# A nanobody against a phage tail terminator protein

A glutamate on a helix marks this site on the phage tail terminator family protein from Lactobacillus delbrueckii. An aspartate, an arginine and glutamines share the helix, and a strand lies alongside. The binder is a 116-residue nanobody. All structures and binding effects described here are predicted by computation, not measured in a laboratory.

Target sequence, possibly a single domain: MMDRDTIEEIAQVLQQIFGEDTVIYAENQPNGFKEPSFYVRNTYTNADYELAGYQFIKQNFQVIYFASEENANEQLVDVSNKLLAGFQYVGQDLALGKTCTADSTERTLDLQFFLQRRYATEEDDSEKMKGLDYNGRTK

Starting nanobody: QVQLVESGGGLVRTGGSLRLSCAASGSGLRYKSMKWYRQAPGLQREWIATIGKDGWKLYASSVEGRFTGSRENEETVYLYLNNLEPEDTAVYYCEVVLEDTGESYWGQGTQVTVSS

Predicted complex (target, then binder):
Amino acid sequence: MMDRDTIEEIAQVLQQIFGEDTVIYAENQPNGFKEPSFYVRNTYTNADYELAGYQFIKQNFQVIYFASEENANEQLVDVSNKLLAGFQYVGQDLALGKTCTADSTERTLDLQFFLQRRYATEEDDSEKMKGLDYNGRTK
Amino acid sequence: QVQLVESGGGLVRTGGSLRLSCAASGSGLRYKSMKWYRQAPGLQREWIATIGKDGWKLYASSVEGRFTGSRENEETVYLYLNNLEPEDTAVYYCEVVLEDTGESYWGQGTQVTVSS
Repeated sequence: MMDRDTIEEIAQVLQQIFGEDTVIYAENQPNGFKEPSFYVRNTYTNADYELAGYQFIKQNFQVIYFASEENANEQLVDVSNKLLAGFQYVGQDLALGKTCTADSTERTLDLQFFLQRRYATEEDDSEKMKGLDYNGRTK
Repeated sequence: QVQLVESGGGLVRTGGSLRLSCAASGSGLRYKSMKWYRQAPGLQREWIATIGKDGWKLYASSVEGRFTGSRENEETVYLYLNNLEPEDTAVYYCEVVLEDTGESYWGQGTQVTVSS
């Protein structure tokens, strides 16, 4: 269960939307990339809370598009529209909370989204949280 | 049994280019991904690129756009090394990951030496 595996799935979706010539980078901060290109990273992972017998894990990701100089602002708008419309699933998980932010000075488009995973927890007869329908067993 | 053969390494001057290839063999095998790594003397192995089953590509930021991967078919991938610098001197390795088992196999590597 590696962030790399999810990042590879994100790269697959980007290629599906933008075509086989799409250049995508990961790991380390962006520096000296080809343009146009994408950079993908996991920004935050939270083992959320347990509710009604389920455990929730939230993973936040960032996808940055670096536009080439020619018609950069048009590229940012076009990429934003395509991401908002076409970036729906990463593997089997729905991409949630999608927001795109353009920076015309840096010639970047920043998509942020999260994935939410839900587990059914094993029954825990030894503990019961007062006032919550909570079942907090981990393997 | 999976056999991996890397090739295309050699001695090249600064600014030069090389094409590395990785060929995997094994009757009926299906590969989830093929990956490139390098290891310079005295350093840890560094991931460079992943080329997925459907041809998608992911690169380490550290190669600064100078390297390009491609997949010829299910068993063969290339790594194009452009604008080479002495710091790129390393043994370059290919890893293949089997689709069915998730098991990884490695080649013996190909030496790239960049002279100033």

Residues are numbered sequentially along each chain, not by an antibody scheme. The glutamate is target E8, and in the starting design it forms a salt bridge with binder K35 in CDR1 and a hydrogen bond with T50 in CDR2. Also in CDR2, D54 and W56 meet the helix around target Q12 and Q15, while L58 and Y59 lie against the target's I24–A26 strand. Framework residues W47 and S61 complete the interface. Each candidate is built on the best design so far.

## 1. L58P/Y59W

Against the starting design, the L58P/Y59W variant loses heavily on predicted affinity. Binder L58 rests against target I7, A11 and I24–A26, while Y59 pairs its backbone with I24 and A26 and leans on Y25. The candidate has no reliable modelled position on the target. Proline may distort this paired backbone, though the bulkier tryptophan could also be responsible.

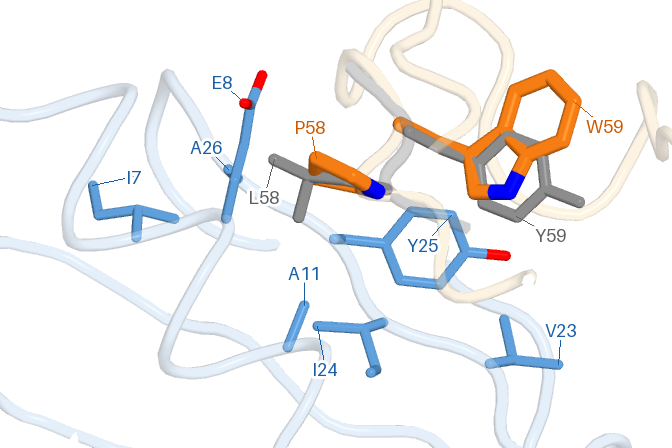
L58P/Y59W laid onto the earlier design's pose near target I7, A11 and I24–A26, with old side chains gray, new ones orange and target residues blue. Throughout, dashed lines are the polar contacts of just the one model drawn; some don't hold up in repeat predictions, and the text doesn't count them.

## 2. G55E/W56L

G55E/W56L is predicted to make the binder far less sticky toward the target. In CDR2, G55 only grazes target Q15, whereas W56 spreads across E8, A11, Q12 and Q15. No dependable bound structure emerges after the change. Leucine covers less surface, and glutamate adds negative charge near an acidic target, so either could contribute.

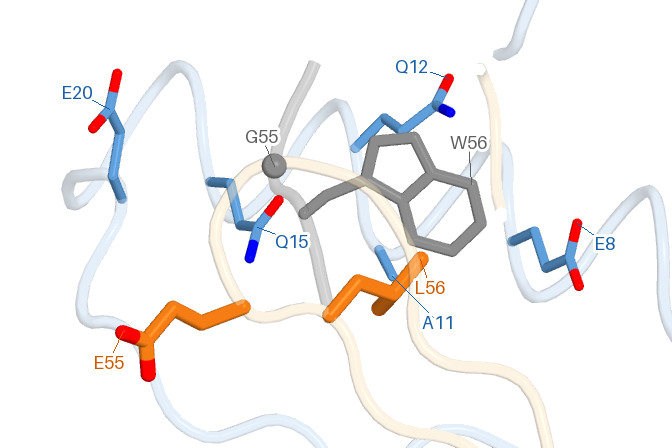
G55E/W56L with target E8, A11, Q12, Q15 and E20.

## 3. K35R/L58V

Computed binding improves after K35R/L58V, and this candidate becomes the best design so far. Where binder K35 pairs only with target E8, arginine forms salt bridges with both D5 and E8 and lies against R4. Its broad, charged tip plausibly suits neighboring carboxylates. V58 touches less than leucine does, keeping target A11 and I24. The arginine is the more obvious explanation, but this pair cannot separate the effects.

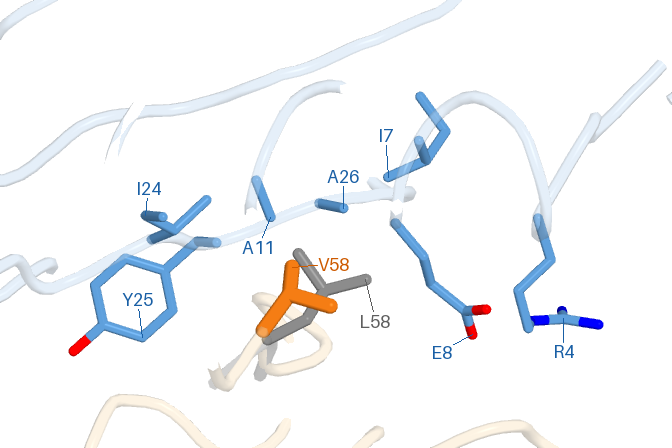
L58V with target I7, A11 and I24–A26.

## 4. R35S

The binder is changed by R35S, and a severe impairment of binding is predicted. R35 links CDR1 to target R4, D5 and E8; with serine, the complex cannot be modelled with confidence. Serine is short and neutral, so this lone substitution suggests that reach and positive charge matter here.

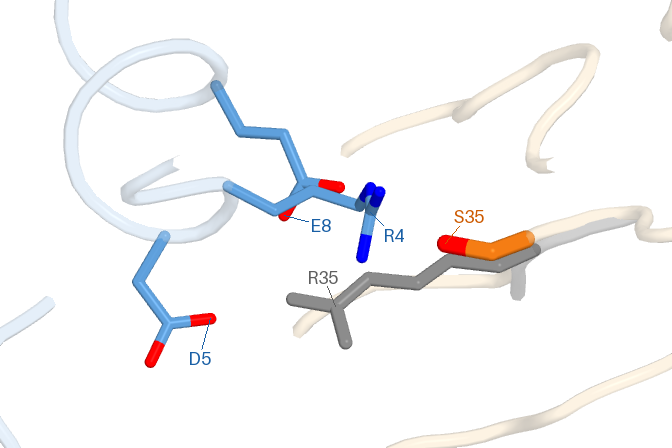
R35S laid onto the earlier design's pose beside target R4, D5 and E8.

## 5. W56D

Against the best design so far, W56D loses badly on computed affinity. The binder's tryptophan covers target E8, Q12 and Q15, and the aspartate variant finds no convincing placement. A likely reason is that aspartate gives up that coverage while bringing a negative charge toward E8.

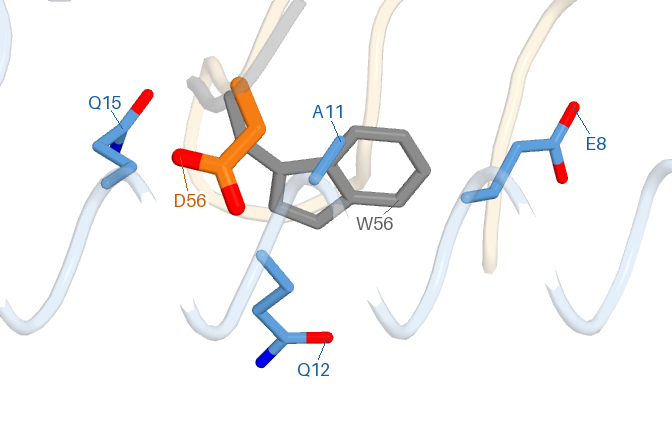
W56D laid onto the earlier design's pose near target E8, A11, Q12 and Q15.

## 6. S33K/W56T

S33K/W56T renders the binder stickier in the prediction, and both substitutions are carried forward. In CDR1, S33 hardly reaches target E8, but lysine forms salt bridges with D5 and E8. T56 gives up tryptophan's contact with E8, sits against A11 and Q12, and hydrogen-bonds to Q15. Binder D54 also gains a hydrogen bond and close contact with target Q12. A large ring is therefore not required at 56, where threonine offers both a methyl and a hydroxyl group.

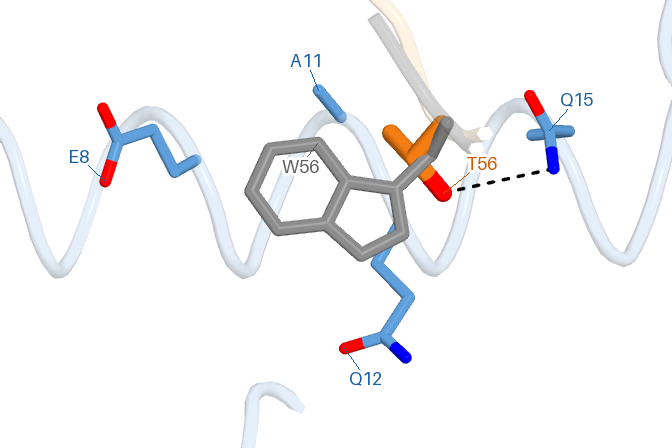
W56T with target E8, A11, Q12 and Q15.

## 7. R35K/V58I

Predicted binding deteriorates sharply after R35K/V58I. Binder R35 engages target R4, D5 and E8, and V58 now touches A11, I24 and Y25, but the candidate yields no trustworthy complex. Both substitutions look conservative, and the starting design accommodates lysine at 35. Losing arginine's broader reach may matter in this setting, or isoleucine may fit poorly beside the strand.

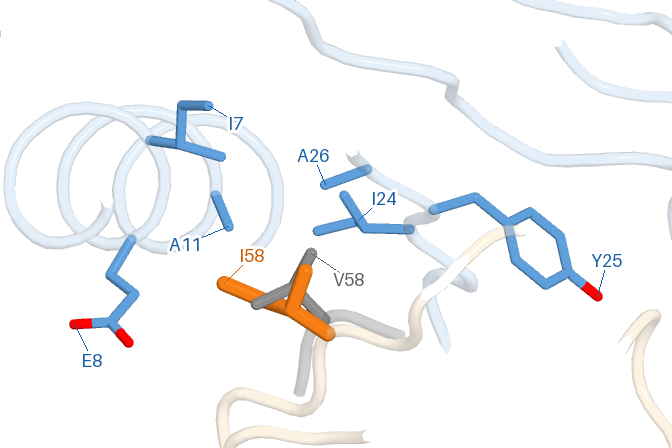
V58I with target I7, A11 and I24–A26.

## 8. G52L

With G52L, the expected result is enhanced binding, giving a new best design so far. Glycine at this CDR2 position makes no lasting contact, whereas leucine settles against target E8 and Q12. These polar residues have nonpolar stems, and leucine probably fills unused space over them. The gain comes even though binder V58 loses contact with target A11.

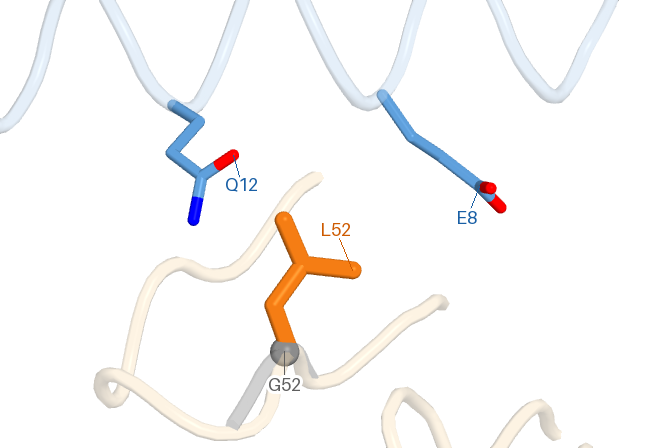
G52L with target E8 and Q12.

## 9. L52R/D54L

The L52R/D54L variant falls far behind the best design so far on predicted affinity. Binder R52 still lies against target E8 and hydrogen-bonds to Q12, but forms no salt bridge. L54 merely brushes Q15, giving up aspartate's hydrogen bonds with Q12 and Q15, and binder T56 loses its close fit against Q15. The new hydrogen bond apparently cannot make up for these losses.

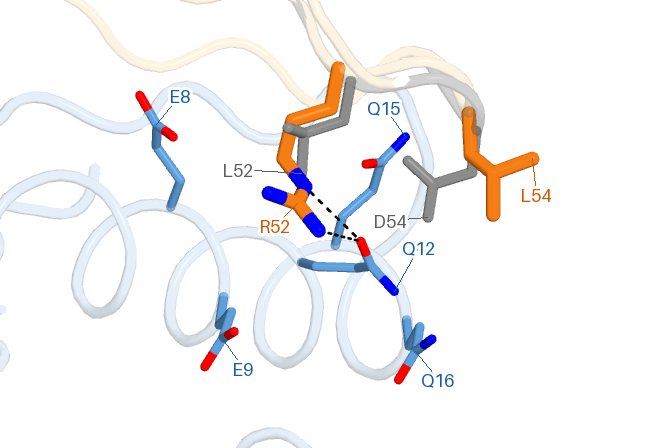
L52R/D54L with target E8, E9, Q12, Q15 and Q16.

## 10. R35K/T56W

R35K/T56W is expected to leave the binder much less sticky. It replaces both the arginine spanning target D5 and E8 and the threonine hydrogen-bonded to Q15, and no reliable binding arrangement is found. Both incoming residues belong to the starting design, so their value seems to depend on their neighbors. Tryptophan might now compete with binder L52 for space over target E8 and Q12.

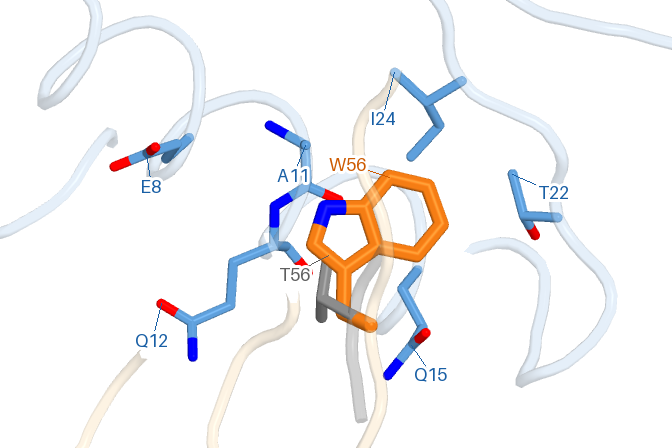
T56W laid onto the earlier design's pose near target E8, A11, Q12 and Q15.

## 11. L52F/G55F

Modelled binding deteriorates after L52F/G55F. Binder F52 touches target E8 and Q12 just as leucine does, and F55 only skims Q15 and E20. Meanwhile, binder D54 no longer nestles against Q12. The rings add bulk with little new contact and may disturb the CDR2 loop.

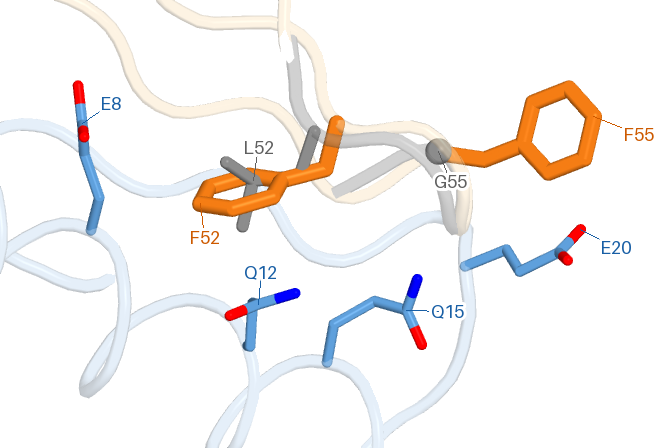
L52F/G55F with target E8, Q12, Q15 and E20.

## 12. K33T

The binder takes K33T, and impaired binding is predicted. Lysine's salt bridges with target D5 and E8 give way to a faint touch on E8, and binder D54 loses its close fit against Q12. This single substitution supports the value of a long, positive side chain at 33, though the cost is smaller than that of R35S.

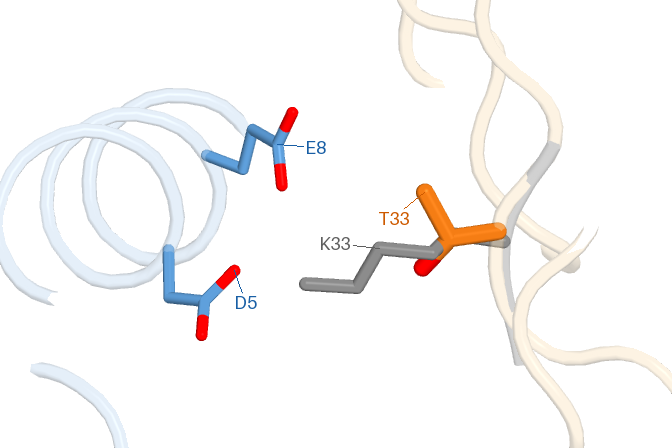
K33T with target D5 and E8.

## 13. D54Y/G55D

Against the best design so far, D54Y/G55D loses on computed affinity. Binder Y54 keeps the backbone hydrogen bond with target Q15 but loses aspartate's contacts with Q12. D55, like glycine, scarcely meets Q15. Binder K53 and T56 gain hydrogen bonds with Q12, which evidently do not offset the loss of the aspartate, the glycine or both.

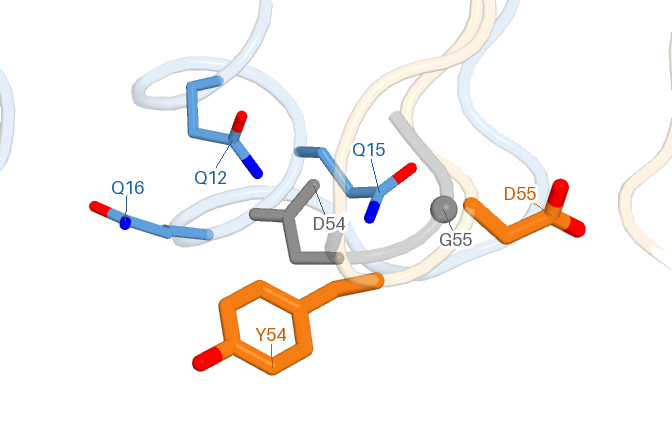
D54Y/G55D with target Q12, Q15 and Q16.

## 14. T50G/L52F

T50G/L52F makes the binder far less sticky in the model. Binder T50 hydrogen-bonds to target E8 and presses against it, while glycine is left almost out of contact. F52 keeps touching E8 and Q12, but binder D54 and T56 loosen against Q12 and Q15, respectively. Losing the threonine hydroxyl is a plausible cause, although phenylalanine may share the blame.

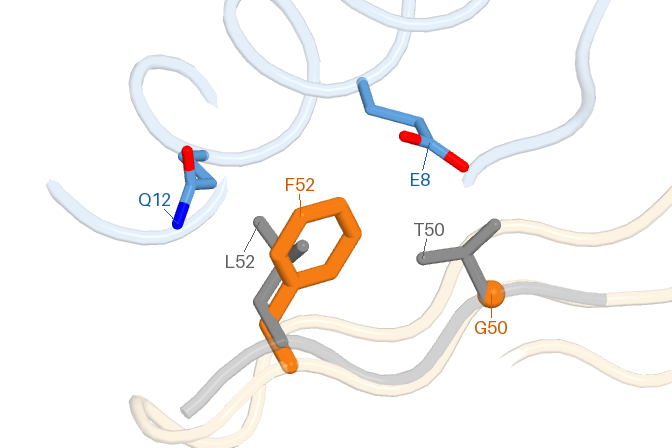
T50G/L52F with target E8 and Q12.

## 15. T56N

Predicted binding deteriorates greatly after T56N. Asparagine preserves the hydrogen bond and contact with target Q15, but loses threonine's hold on A11 and Q12. Binder D54 also lets go of Q12, and V58 of target I24. Hydrogen bonding alone seems insufficient at 56: threonine's compact, partly nonpolar shape may help seat the surrounding loop.

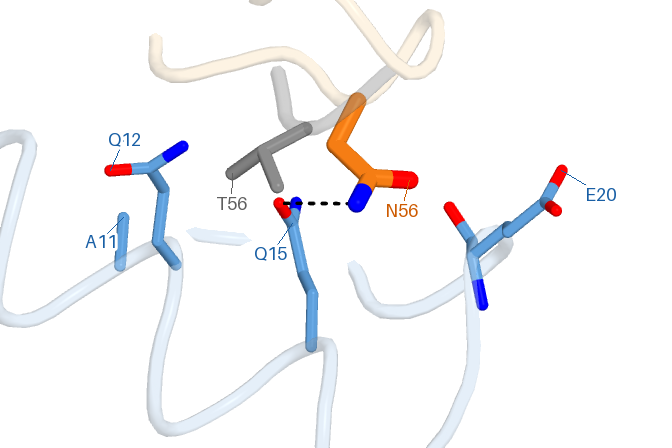
T56N with target A11, Q12, Q15 and E20.

## 16. L52Y/G55N

The binder is changed by L52Y/G55N, and the computed consequence is a large impairment. Binder Y52 retains contact with target E8 and Q12, and N55 remains at the fringe of Q15. Only the close fit of binder D54 against Q12 disappears, so the contacts do not explain the size of the drop.

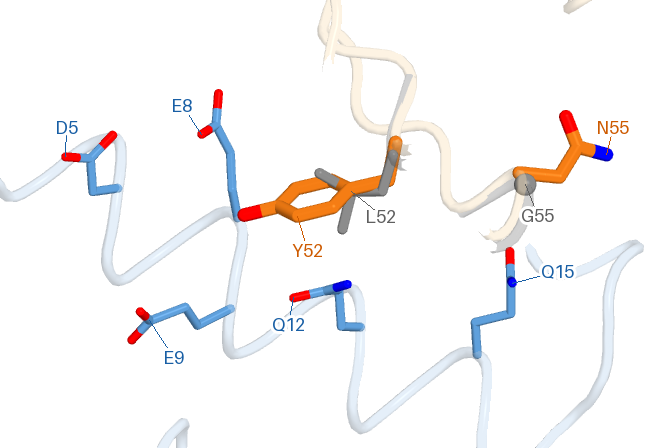
L52Y/G55N with target D5, E8, E9, Q12 and Q15.

## 17. R35T/L52V

R35T/L52V trails the best design so far by a wide margin in predicted affinity. Binder T35 makes no persistent contact, abandoning target R4, D5 and E8. The shorter V52 reaches Q12 but not E8, and binder T56 loosens against Q15. Given the R35S result, the missing arginine is probably a major cause.

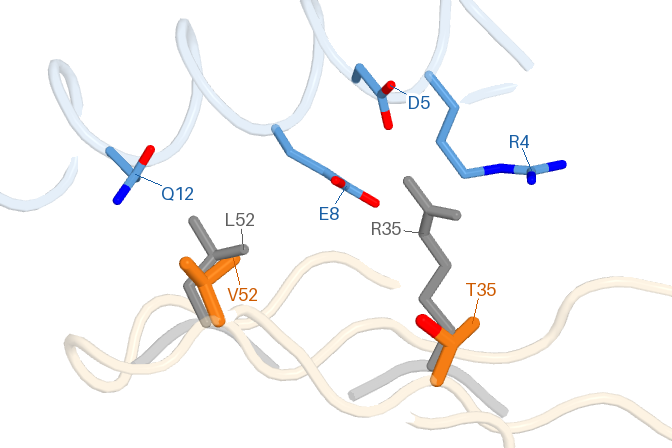
R35T/L52V with target R4, D5, E8 and Q12.

## 18. G55S/V58T

G55S/V58T is predicted to render the binder less sticky. Binder S55, like glycine, only brushes target Q15, while T58 keeps contact with I24 but loses Y25. Exchanging a valine methyl for a hydroxyl may suit this nonpolar patch poorly, though serine could also restrict the loop.

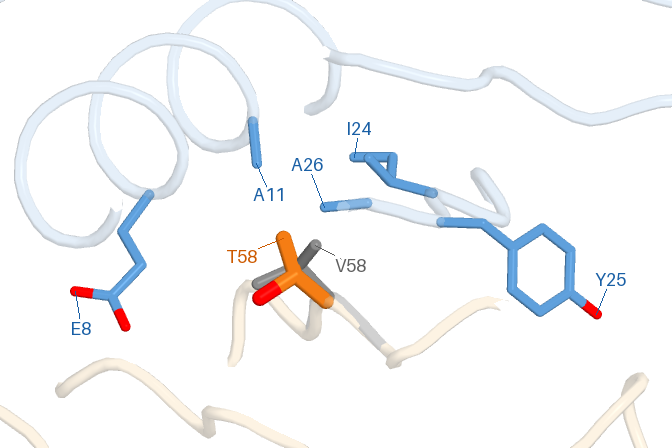
G55S/V58T with target A11 and I24–A26.

## The final design and what the target favors

The best design overall is candidate 8, which carries S33K/K35R/G52L/W56T/L58V. It has a confidently modelled interface and is predicted to bind far better than the starting nanobody.

Final sequence: QVQLVESGGGLVRTGGSLRLSCAASGSGLRYKKMRWYRQAPGLQREWIATILKDGTKVYASSVEGRFTGSRENEETVYLYLNNLEPEDTAVYYCEVVLEDTGESYWGQGTQVTVSS

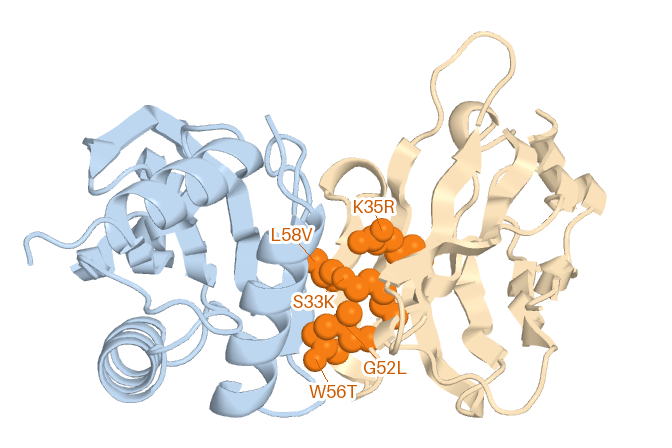
The final complex, with the target pale blue, the binder pale orange and side chains that differ from the start shown as orange spheres.

The predictions favor long, positive side chains facing target D5 and E8: lysine at binder position 33 and, especially, arginine at 35. Along the helix, they favor T50 for its hydrogen bond to E8, a medium-sized nonpolar leucine at 52 over E8 and Q12, and D54 and T56 to engage Q12 and Q15. At the target's strand, they favor the nonpolar V58 beside I24 and Y25, with the Y59 backbone pairing preserved. Binder W47 and S61 also support the interface, but no candidate varies them.

The clearest things to avoid are short, neutral residues at 33 or 35 and aspartate or asparagine at 56. Candidates with an aromatic ring or arginine at 52, a bulky residue at 54, proline at 58, or any replacement of T50 or G55 also fare worse in the predictions. Those substitutions appear only in pairs, so their individual costs remain uncertain.